Mutating a nanobody against a DUF4440 domain-containing protein

The target is a DUF4440 domain-containing protein from unclassified Roseateles.

Target sequence, possibly one domain of the protein: MAAVPHDAACVQSSDDVKQVANIRRQLWTALNQGNLDATMALLDQRAVLVGPDVNGAEPLANAVGTPGQIHDFLATKVMAAGYQFNLVGGHGLVALDCNVAVAAEKTKVSRDGNASEMIISTTLKKTDGHWQLWLLNLGKLP

Starting nanobody, numbered sequentially along the chain: QVQLVESGGGLVQPGRSLRLSCAASGYTVSDHTMAWYRQAPGKQRELVASINKGDRTYYADSVKGRFTISRDNGKNTVYLQMNSLKPEDTAVYYCNVVGTKYWGQGTQVTVSS

Here is the predicted structure of the unmutated complex.
Amino acid sequence: MAAVPHDAACVQSSDDVKQVANIRRQLWTALNQGNLDATMALLDQRAVLVGPDVNGAEPLANAVGTPGQIHDFLATKVMAAGYQFNLVGGHGLVALDCNVAVAAEKTKVSRDGNASEMIISTTLKKTDGHWQLWLLNLGKLP
Amino acid sequence: QVQLVESGGGLVQPGRSLRLSCAASGYTVSDHTMAWYRQAPGKQRELVASINKGDRTYYADSVKGRFTISRDNGKNTVYLQMNSLKPEDTAVYYCNVVGTKYWGQGTQVTVSS
Repeated sequence: MAAVPHDAACVQSSDDVKQVANIRRQLWTALNQGNLDATMALLDQRAVLVGPDVNGAEPLANAVGTPGQIHDFLATKVMAAGYQFNLVGGHGLVALDCNVAVAAEKTKVSRDGNASEMIISTTLKKTDGHWQLWLLNLGKLP
Repeated sequence: QVQLVESGGGLVQPGRSLRLSCAASGYTVSDHTMAWYRQAPGKQRELVASINKGDRTYYADSVKGRFTISRDNGKNTVYLQMNSLKPEDTAVYYCNVVGTKYWGQGTQVTVSS
């Protein structure tokens, strides 16, 4: 993938990098602690969650895009199921411009003593000076 | 400019109580999910308690039943009442507007005999 040059109309700041890093750290903490409210606070109301668990695990069939659907999915399919997410070293954040951040993170996902490594991806957008998650792709949970 | 200022930490004996305060400016505490985190030396920062816009609370298992988060919207302040303190509660406690980079500087709580 070729690097995307920054144009003069959009300058990514050090504050943006820090805010995006903070949201990513808060996500894993909140998910691992089962803190549904803190998790939902990180998501834009228009966010999409992609997960594997609809009618035999078709990823596209598991995309949910309302706050209520995301809430219920996280509560019942992630937190109640006992999943834990531990980062396994870093993939760099790839910023496309100053209002969009994309992350792909190698993550050890575990449940009931079983674990697998997978890439979990997120997209964040800045709206009105505030960064929030717009896409959380959990992929196929083990 | 957003500013969060924690206070109320100190050195106390096990079994005693402390009340932490987080005074906010630049953000209205009633409009956000507010959280207390803590970090002990050599450990990762841990979410201790949170309160959402609808006053629903969450507590980490290690503090449930002993700690209470609350807020006073008139003073734009969030509190953490910490009862029955244990040596394991020793940490720097931070207030945060969840999903933002805005953290206070922290207040030290030390529980030792």

All structures and binding outcomes here are computer predictions, not measurements.

The first mutant is G99S, in the binder's CDR3, where the Gly99 backbone hydrogen-bonds to target Gln26. G99S is predicted to strongly disfavor complex formation. No reliable pose emerges, so there are no new contacts to inspect. In this version of the loop, glycine may permit a backbone shape that serine adopts less easily.

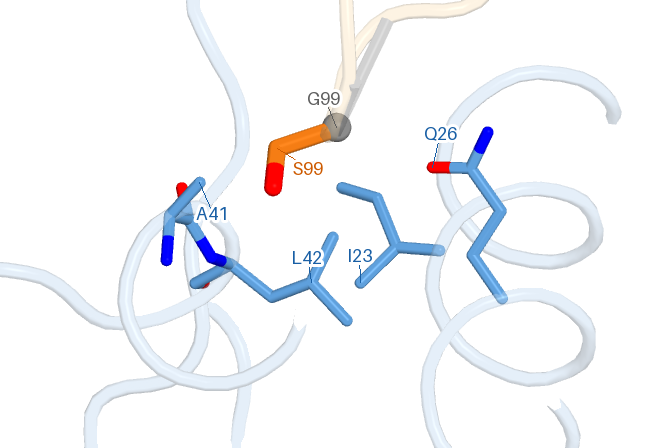
G99S overlaid on the starting pose near target Ile23, Gln26, Ala41 and Leu42, with the old side chain gray, the new one orange and target residues blue. Here and below, any dashes link polar atoms that lie close in one sampled model; the text goes by what most predictions agree on, which may be fewer bonds.

Next is T33S+N96V+V98L+K101Y. Binder Thr33, in CDR1, grazes target Asp37 and Ala41. In CDR3, Asn96 hydrogen-bonds to target Gln26, Val98 rests against target Ala38, Ala41 and Leu42, and Lys101 forms a salt bridge with target Asp15 while touching Gln19. Predicted affinity falls sharply relative to the starting design, still the current lead, and the model cannot place the binder. Valine cannot supply the side-chain hydrogen bond of Asn96, though any of the mutations could be responsible.

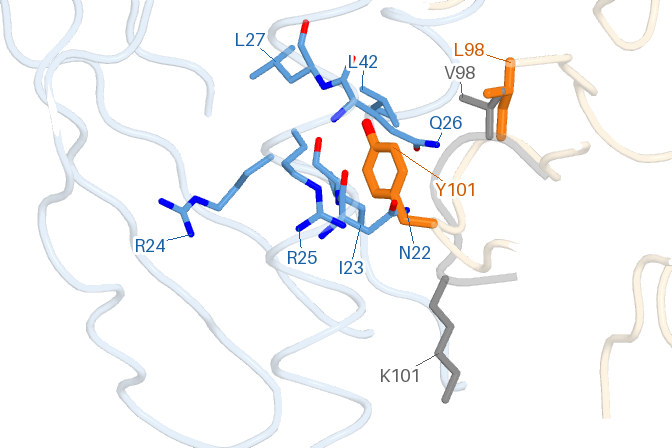
K101Y and V98L overlaid on the starting pose, with target residues 22 to 27 and Leu42.

V98P alters only the binder valine lying on target Ala38, Ala41 and Leu42. This mutant is classed as strongly affinity-lowering in the prediction, with no dependable pose. Proline is nonpolar enough for that helical patch, so the difficulty may be the constraint its ring puts on CDR3 in this particular sequence.

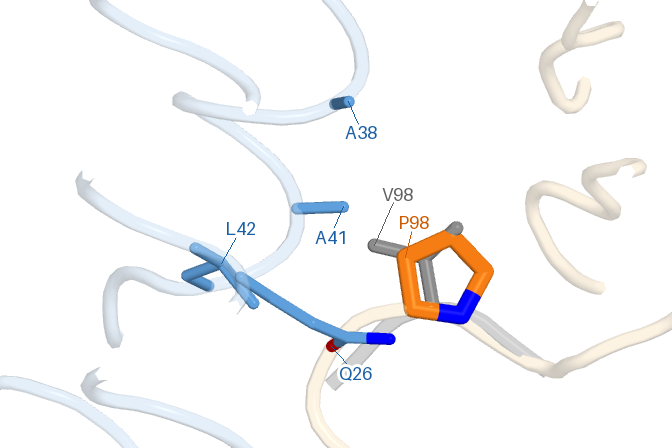
V98P overlaid on the starting pose, with target Gln26, Ala38, Ala41 and Leu42.

In N52I+N96M+K101W, the binder gives up CDR2 Asn52, which touches and hydrogen-bonds to target Asp37, along with Asn96 and Lys101, the partners of target Gln26 and Asp15. Against the current lead, the mutant is expected to bind far more weakly. Its placement is unresolved. Putting greasy side chains opposite polar groups plausibly strips them of water without giving them new partners.

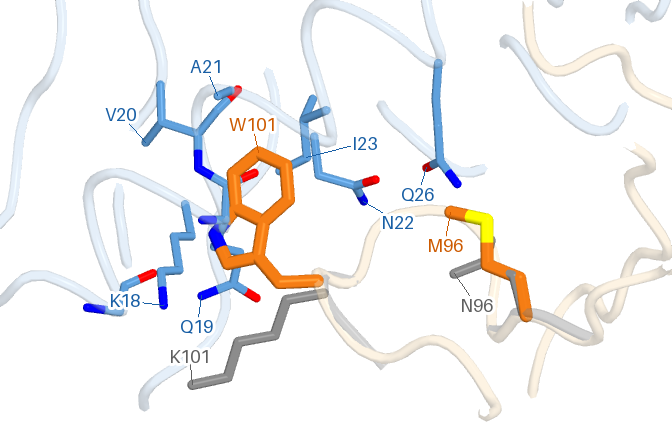
K101W and N96M overlaid on the starting pose, with target Asp15, residues 18 to 23 and Gln26.

R56Y+T100A+K101R replaces CDR2 Arg56, which pairs with target Asp37, CDR3 Thr100, whose backbone hydrogen-bonds to target Asn22, and Lys101, which pairs with target Asp15. The modelled effect is to disfavor complex formation heavily, leaving no settled pose. Alanine keeps a backbone and arginine keeps a positive charge, so losing the Arg56 salt bridge is a natural suspect, though it is not tested alone.

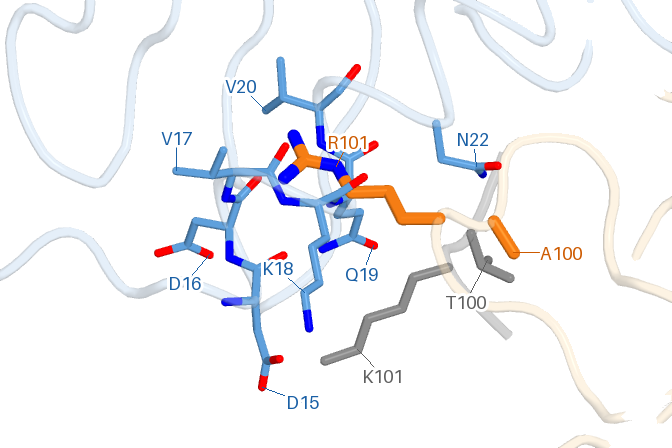
K101R and T100A overlaid on the starting pose, with target residues 15 to 20 and Asn22.

Y58M+G99K+T100M+K101P changes CDR2 Tyr58, which lies against target Gln33 and Asn35 and hydrogen-bonds to the Gln33 backbone. It also rewrites the CDR3 stretch that contacts target Gln26, Asn22, Gln19 and Asp15. Computed affinity drops far below that of the current lead. With no credible pose, the lost aromatic ring and the altered loop remain equally possible causes.

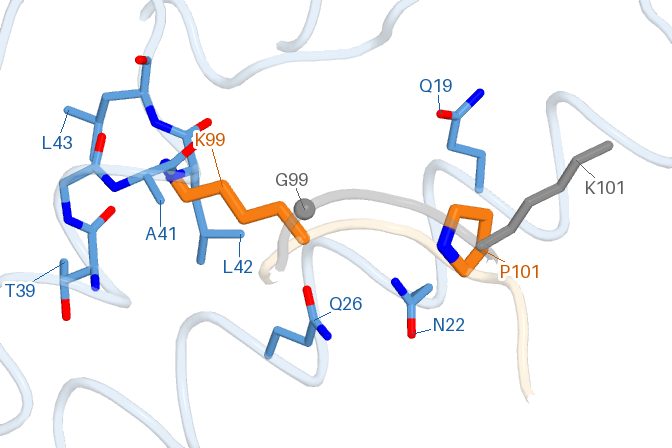
G99K and K101P overlaid on the starting pose, with target Gln19, Asn22, Gln26 and residues 39 to 43.

T33S+R56K+K101Y trims binder Thr33, lightly touching target Asp37 and Ala41, and replaces Arg56 and Lys101, salt-bridged to target Asp37 and Asp15 respectively. The prediction marks it as strongly affinity-lowering and offers no trustworthy complex. Lysine keeps the charge of arginine but lacks its flat guanidinium group, which suits a carboxylate well. That may matter, but the other mutations cannot be excluded.

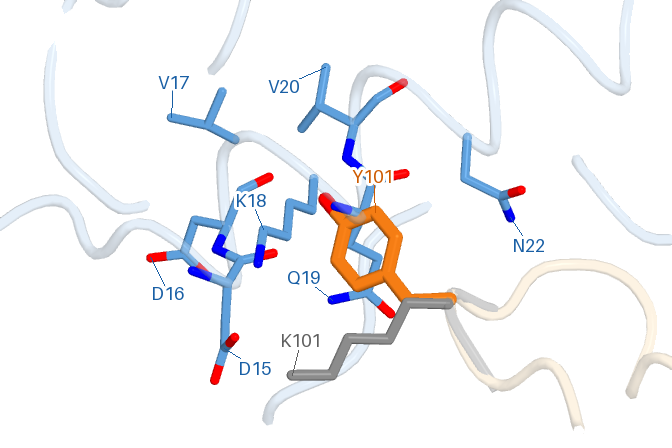
K101Y overlaid on the starting pose, with target residues 15 to 20 and Asn22.

Y58D singles out the binder tyrosine covering target Gln33 and Asn35. Compared with the current lead, this mutant is predicted to bind much more weakly, and it finds no convincing pose. Aspartate probably cannot cover the same surface or reach the Gln33 backbone, and it brings a negative charge to the region of target Asp37.

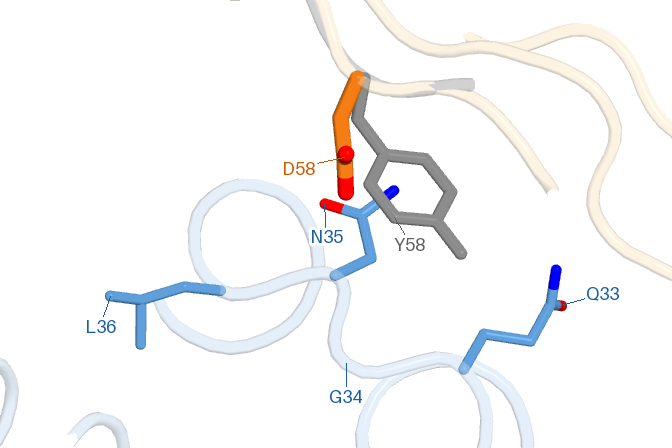
Y58D overlaid on the starting pose, with target Gln33, Gly34, Asn35 and Leu36.

K101D reverses the charge of the CDR3 residue that pairs with target Asp15 and touches Gln19. K101D is predicted to favor complex formation, and it becomes the current lead. Binder Asp101 makes a salt bridge with target Arg25, lies against Lys18, Gln19 and Asn22, and hydrogen-bonds to Gln19 through its backbone. The target offers both charges here, and the shorter side chain appears to settle more closely against it. The original salt bridge is evidently dispensable in the model.

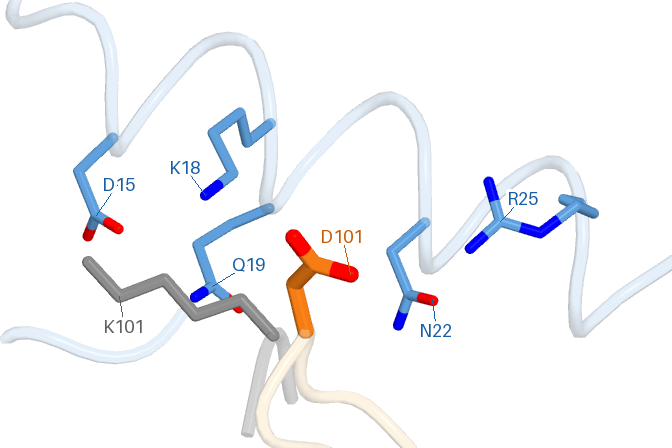
K101D with target Asp15, Lys18, Gln19, Asn22 and Arg25.

On this lead comes T33V+Y58L+N96T+T100I. Binder Thr33 now rests on target Ala41, Tyr58 covers target Gln33 and Asn35, Asn96 hydrogen-bonds to target Gln26, and the Thr100 backbone bonds to target Asn22. Predicted affinity decreases steeply, and the binder's position is uncertain. Leucine has no aromatic face and threonine is shorter than asparagine, so the contacts at 58 and 96 may both suffer.

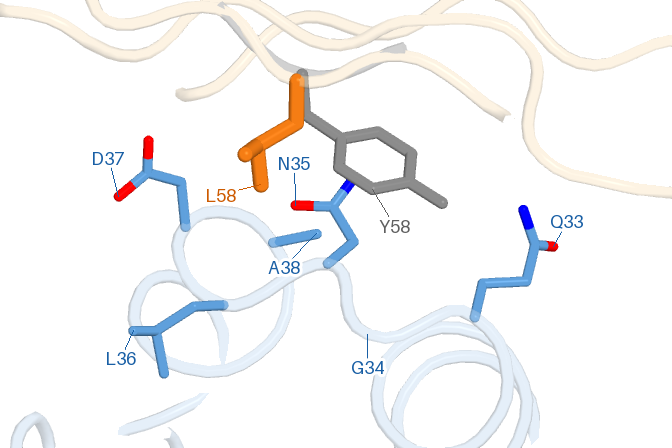
Y58L overlaid on the lead's pose, with target residues 33 to 38.

S50Q+N52Y+R56N concentrates on CDR2, where binder Ser50 hydrogen-bonds to target Asn35, and Asn52 and Arg56 both engage target Asp37. The model rates this mutant as severely affinity-lowering and gives no reliable arrangement. Larger residues at 50 and 52 may crowd a close-fitting polar cluster, while asparagine at 56 cannot make a salt bridge.

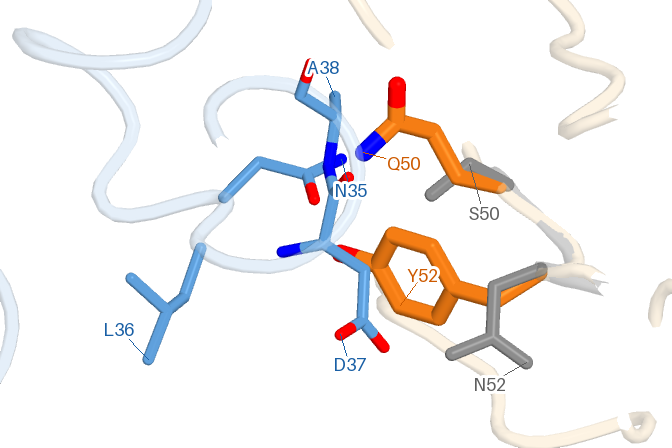
N52Y and S50Q overlaid on the lead's pose, with target Asn35, Leu36, Asp37 and Ala38.

Y58W+G99S+D101Q+Y102E involves binder Tyr58, on target Gln33 and Asn35, and Gly99, bonded to target Gln26. It also replaces Asp101, paired with target Arg25, and Tyr102, which brushes target Gln19. Set beside the current lead, the mutant is expected to bind more tightly, and it takes over with all four mutations.

Binder Trp58 still covers target Gln33 and Asn35 and hydrogen-bonds to the Gly34 backbone. Gln101 lies against target Gln19 and Ile23 and hydrogen-bonds to Gln26. Ser99 only skims target Ala41, His130, Trp131 and Gln132, and Glu102 has no lasting contact. Binder Thr100 leaves target Asn22 for His130, and Val98 loses target Ala38, while framework Leu47 and Trp103 gain packing on target Ala30 and Gln26 respectively. CDR3 seems to have repositioned, with Gln101 taking over the bond to Gln26 from Gly99. That could explain why G99S is tolerated now, although no single mutation can be credited with the gain.

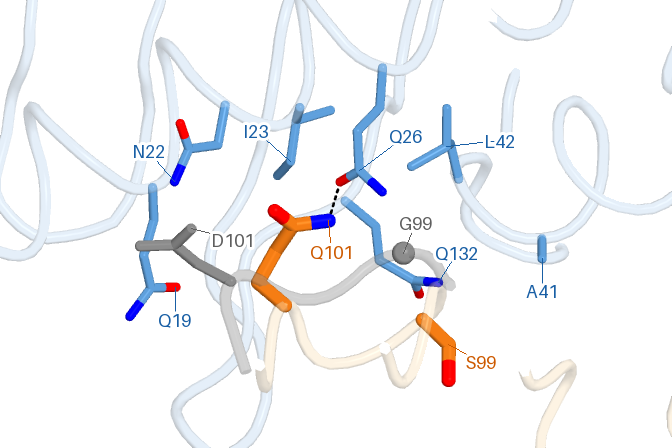
D101Q and G99S, with the old binder overlaid on the new pose, beside target Gln19, Asn22, Ile23, Gln26, Ala41, Leu42 and Gln132.

V98Q changes the binder residue now sitting on target Ala41 and Leu42. The calculation suggests that it strongly disfavors complex formation, and no clear pose results. A longer, polar side chain is probably a poor match for a nonpolar patch whose side chains offer its amide no hydrogen bonds.

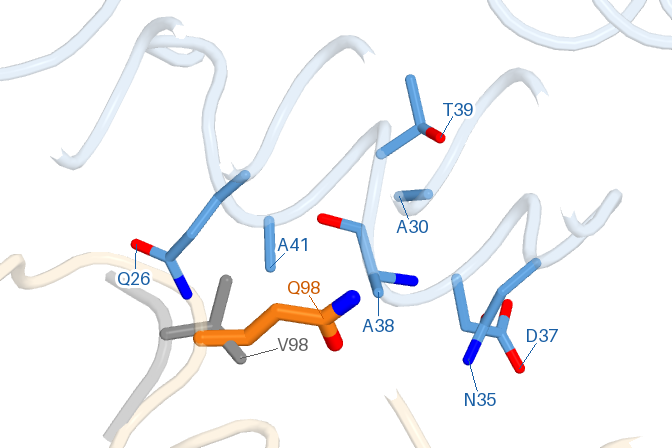
V98Q overlaid on the lead's pose, with target Gln26, Ala30, Asn35, Asp37, Ala38, Thr39 and Ala41.

S50Q+N52D+S99R+T100S replaces binder Ser50 and Asn52, hydrogen-bonded to target Asn35 and Asp37 respectively, Ser99, in light contact around target Ala41 and Gln132, and Thr100, resting on target His130. Modelled affinity falls a long way from the current lead, with no dependable complex. Aspartate at 52 would face the like charge of target Asp37, and the larger residues at 50 and 99 may add crowding.

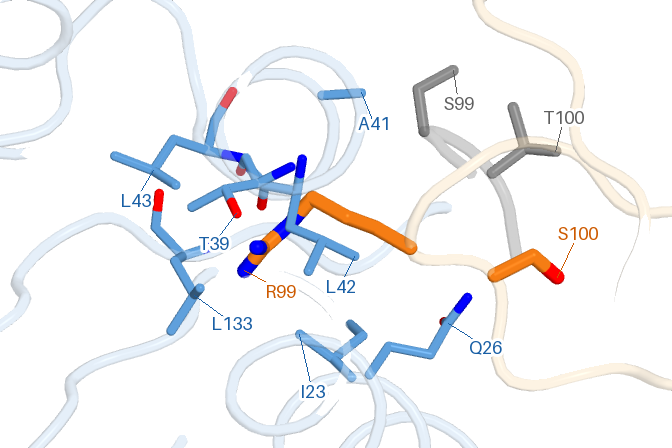
S99R and T100S overlaid on the lead's pose, with target Ile23, Gln26, Thr39, Ala41, Leu42, Leu43 and Leu133.

D31K+T33V+V98P changes CDR1 Asp31, which has no persistent target contact, Thr33, on target Ala41, and Val98, on target Ala41 and Leu42. This mutant is classed as affinity-enhancing in the prediction and becomes the current lead. Binder Val33 and Pro98 keep the same partners, and Lys31 likewise makes no steady contact, so the contacts do not explain the gain. Valine may suit the methyl group of target Ala41 better than threonine does. Proline, so costly in the starting design, may fit the remodelled CDR3 or depend on its companion mutations.

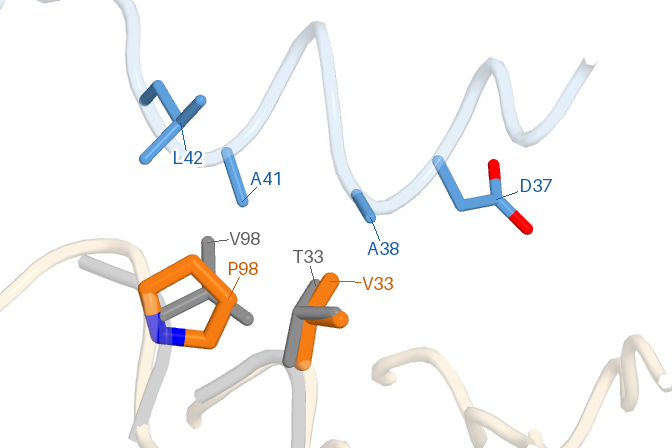
V98P and T33V with target Asp37, Ala38, Ala41 and Leu42.

S30G+W58Y+Q101D changes CDR1 Ser30, with no steady target contact, Trp58, on target Gln33 and Asn35, and Gln101, which touches target Ile23 and hydrogen-bonds to Gln26. Against the current lead, the mutant is predicted to bind far more weakly and has no reliable pose. Tyr58 and Asp101 both served an earlier lead, but the altered interface may now depend on the broader ring or on the reach of glutamine. A contribution from S30G is also possible.

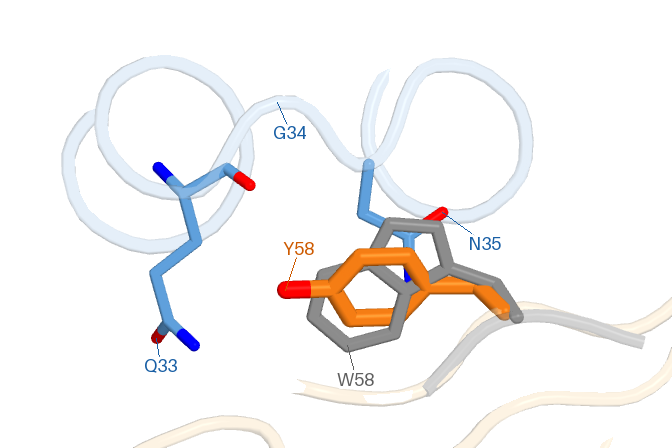
W58Y overlaid on the lead's pose, with target Gln33, Gly34 and Asn35.

The best design overall carries D31K+T33V+Y58W+V98P+G99S+K101Q+Y102E relative to the start. It is predicted to bind far better than the starting nanobody, and its interface is modelled with confidence.

Final sequence: QVQLVESGGGLVQPGRSLRLSCAASGYTVSKHVMAWYRQAPGKQRELVASINKGDRTWYADSVKGRFTISRDNGKNTVYLQMNSLKPEDTAVYYCNVPSTQEWGQGTQVTVSS

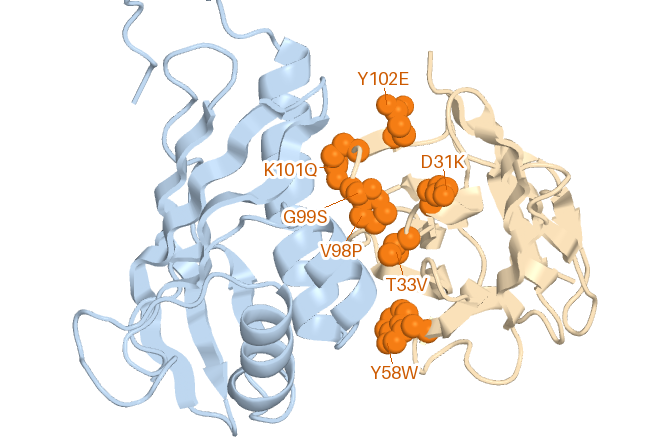
The final complex, with the target pale blue, the binder pale orange and side chains that differ from the start as orange spheres.

The predictions favor a binder that surrounds target Gln26 with hydrogen bonds, here from Tyr37, Asn96 and Gln101, with Trp103 packed alongside. They also favor keeping the CDR2 polar cluster: a small Ser50 for target Asn35, and a neutral Asn52 and positive Arg56 for target Asp37. Positions 50, 52, 56 and 96 are only mutated in combinations, so their individual importance is inferred.

Binder position 58 appears to need a large aromatic ring over target Gln33 and Asn35, supported by Leu47 on target Ala30 and Asn35. Compact nonpolar residues at 33 and 98 suit the target's Ala41 and Leu42 patch, while binder Thr100 leans on target His130 and Gln101 on target Ile23.

The predictions argue against aspartate at binder position 58, glutamine at 98 and, less directly, bulky or acidic replacements in the CDR2 cluster. Serine at 99, proline at 98 and aspartate at 101 each appear in both improved and much poorer mutants, so they are best judged together with the rest of the binder.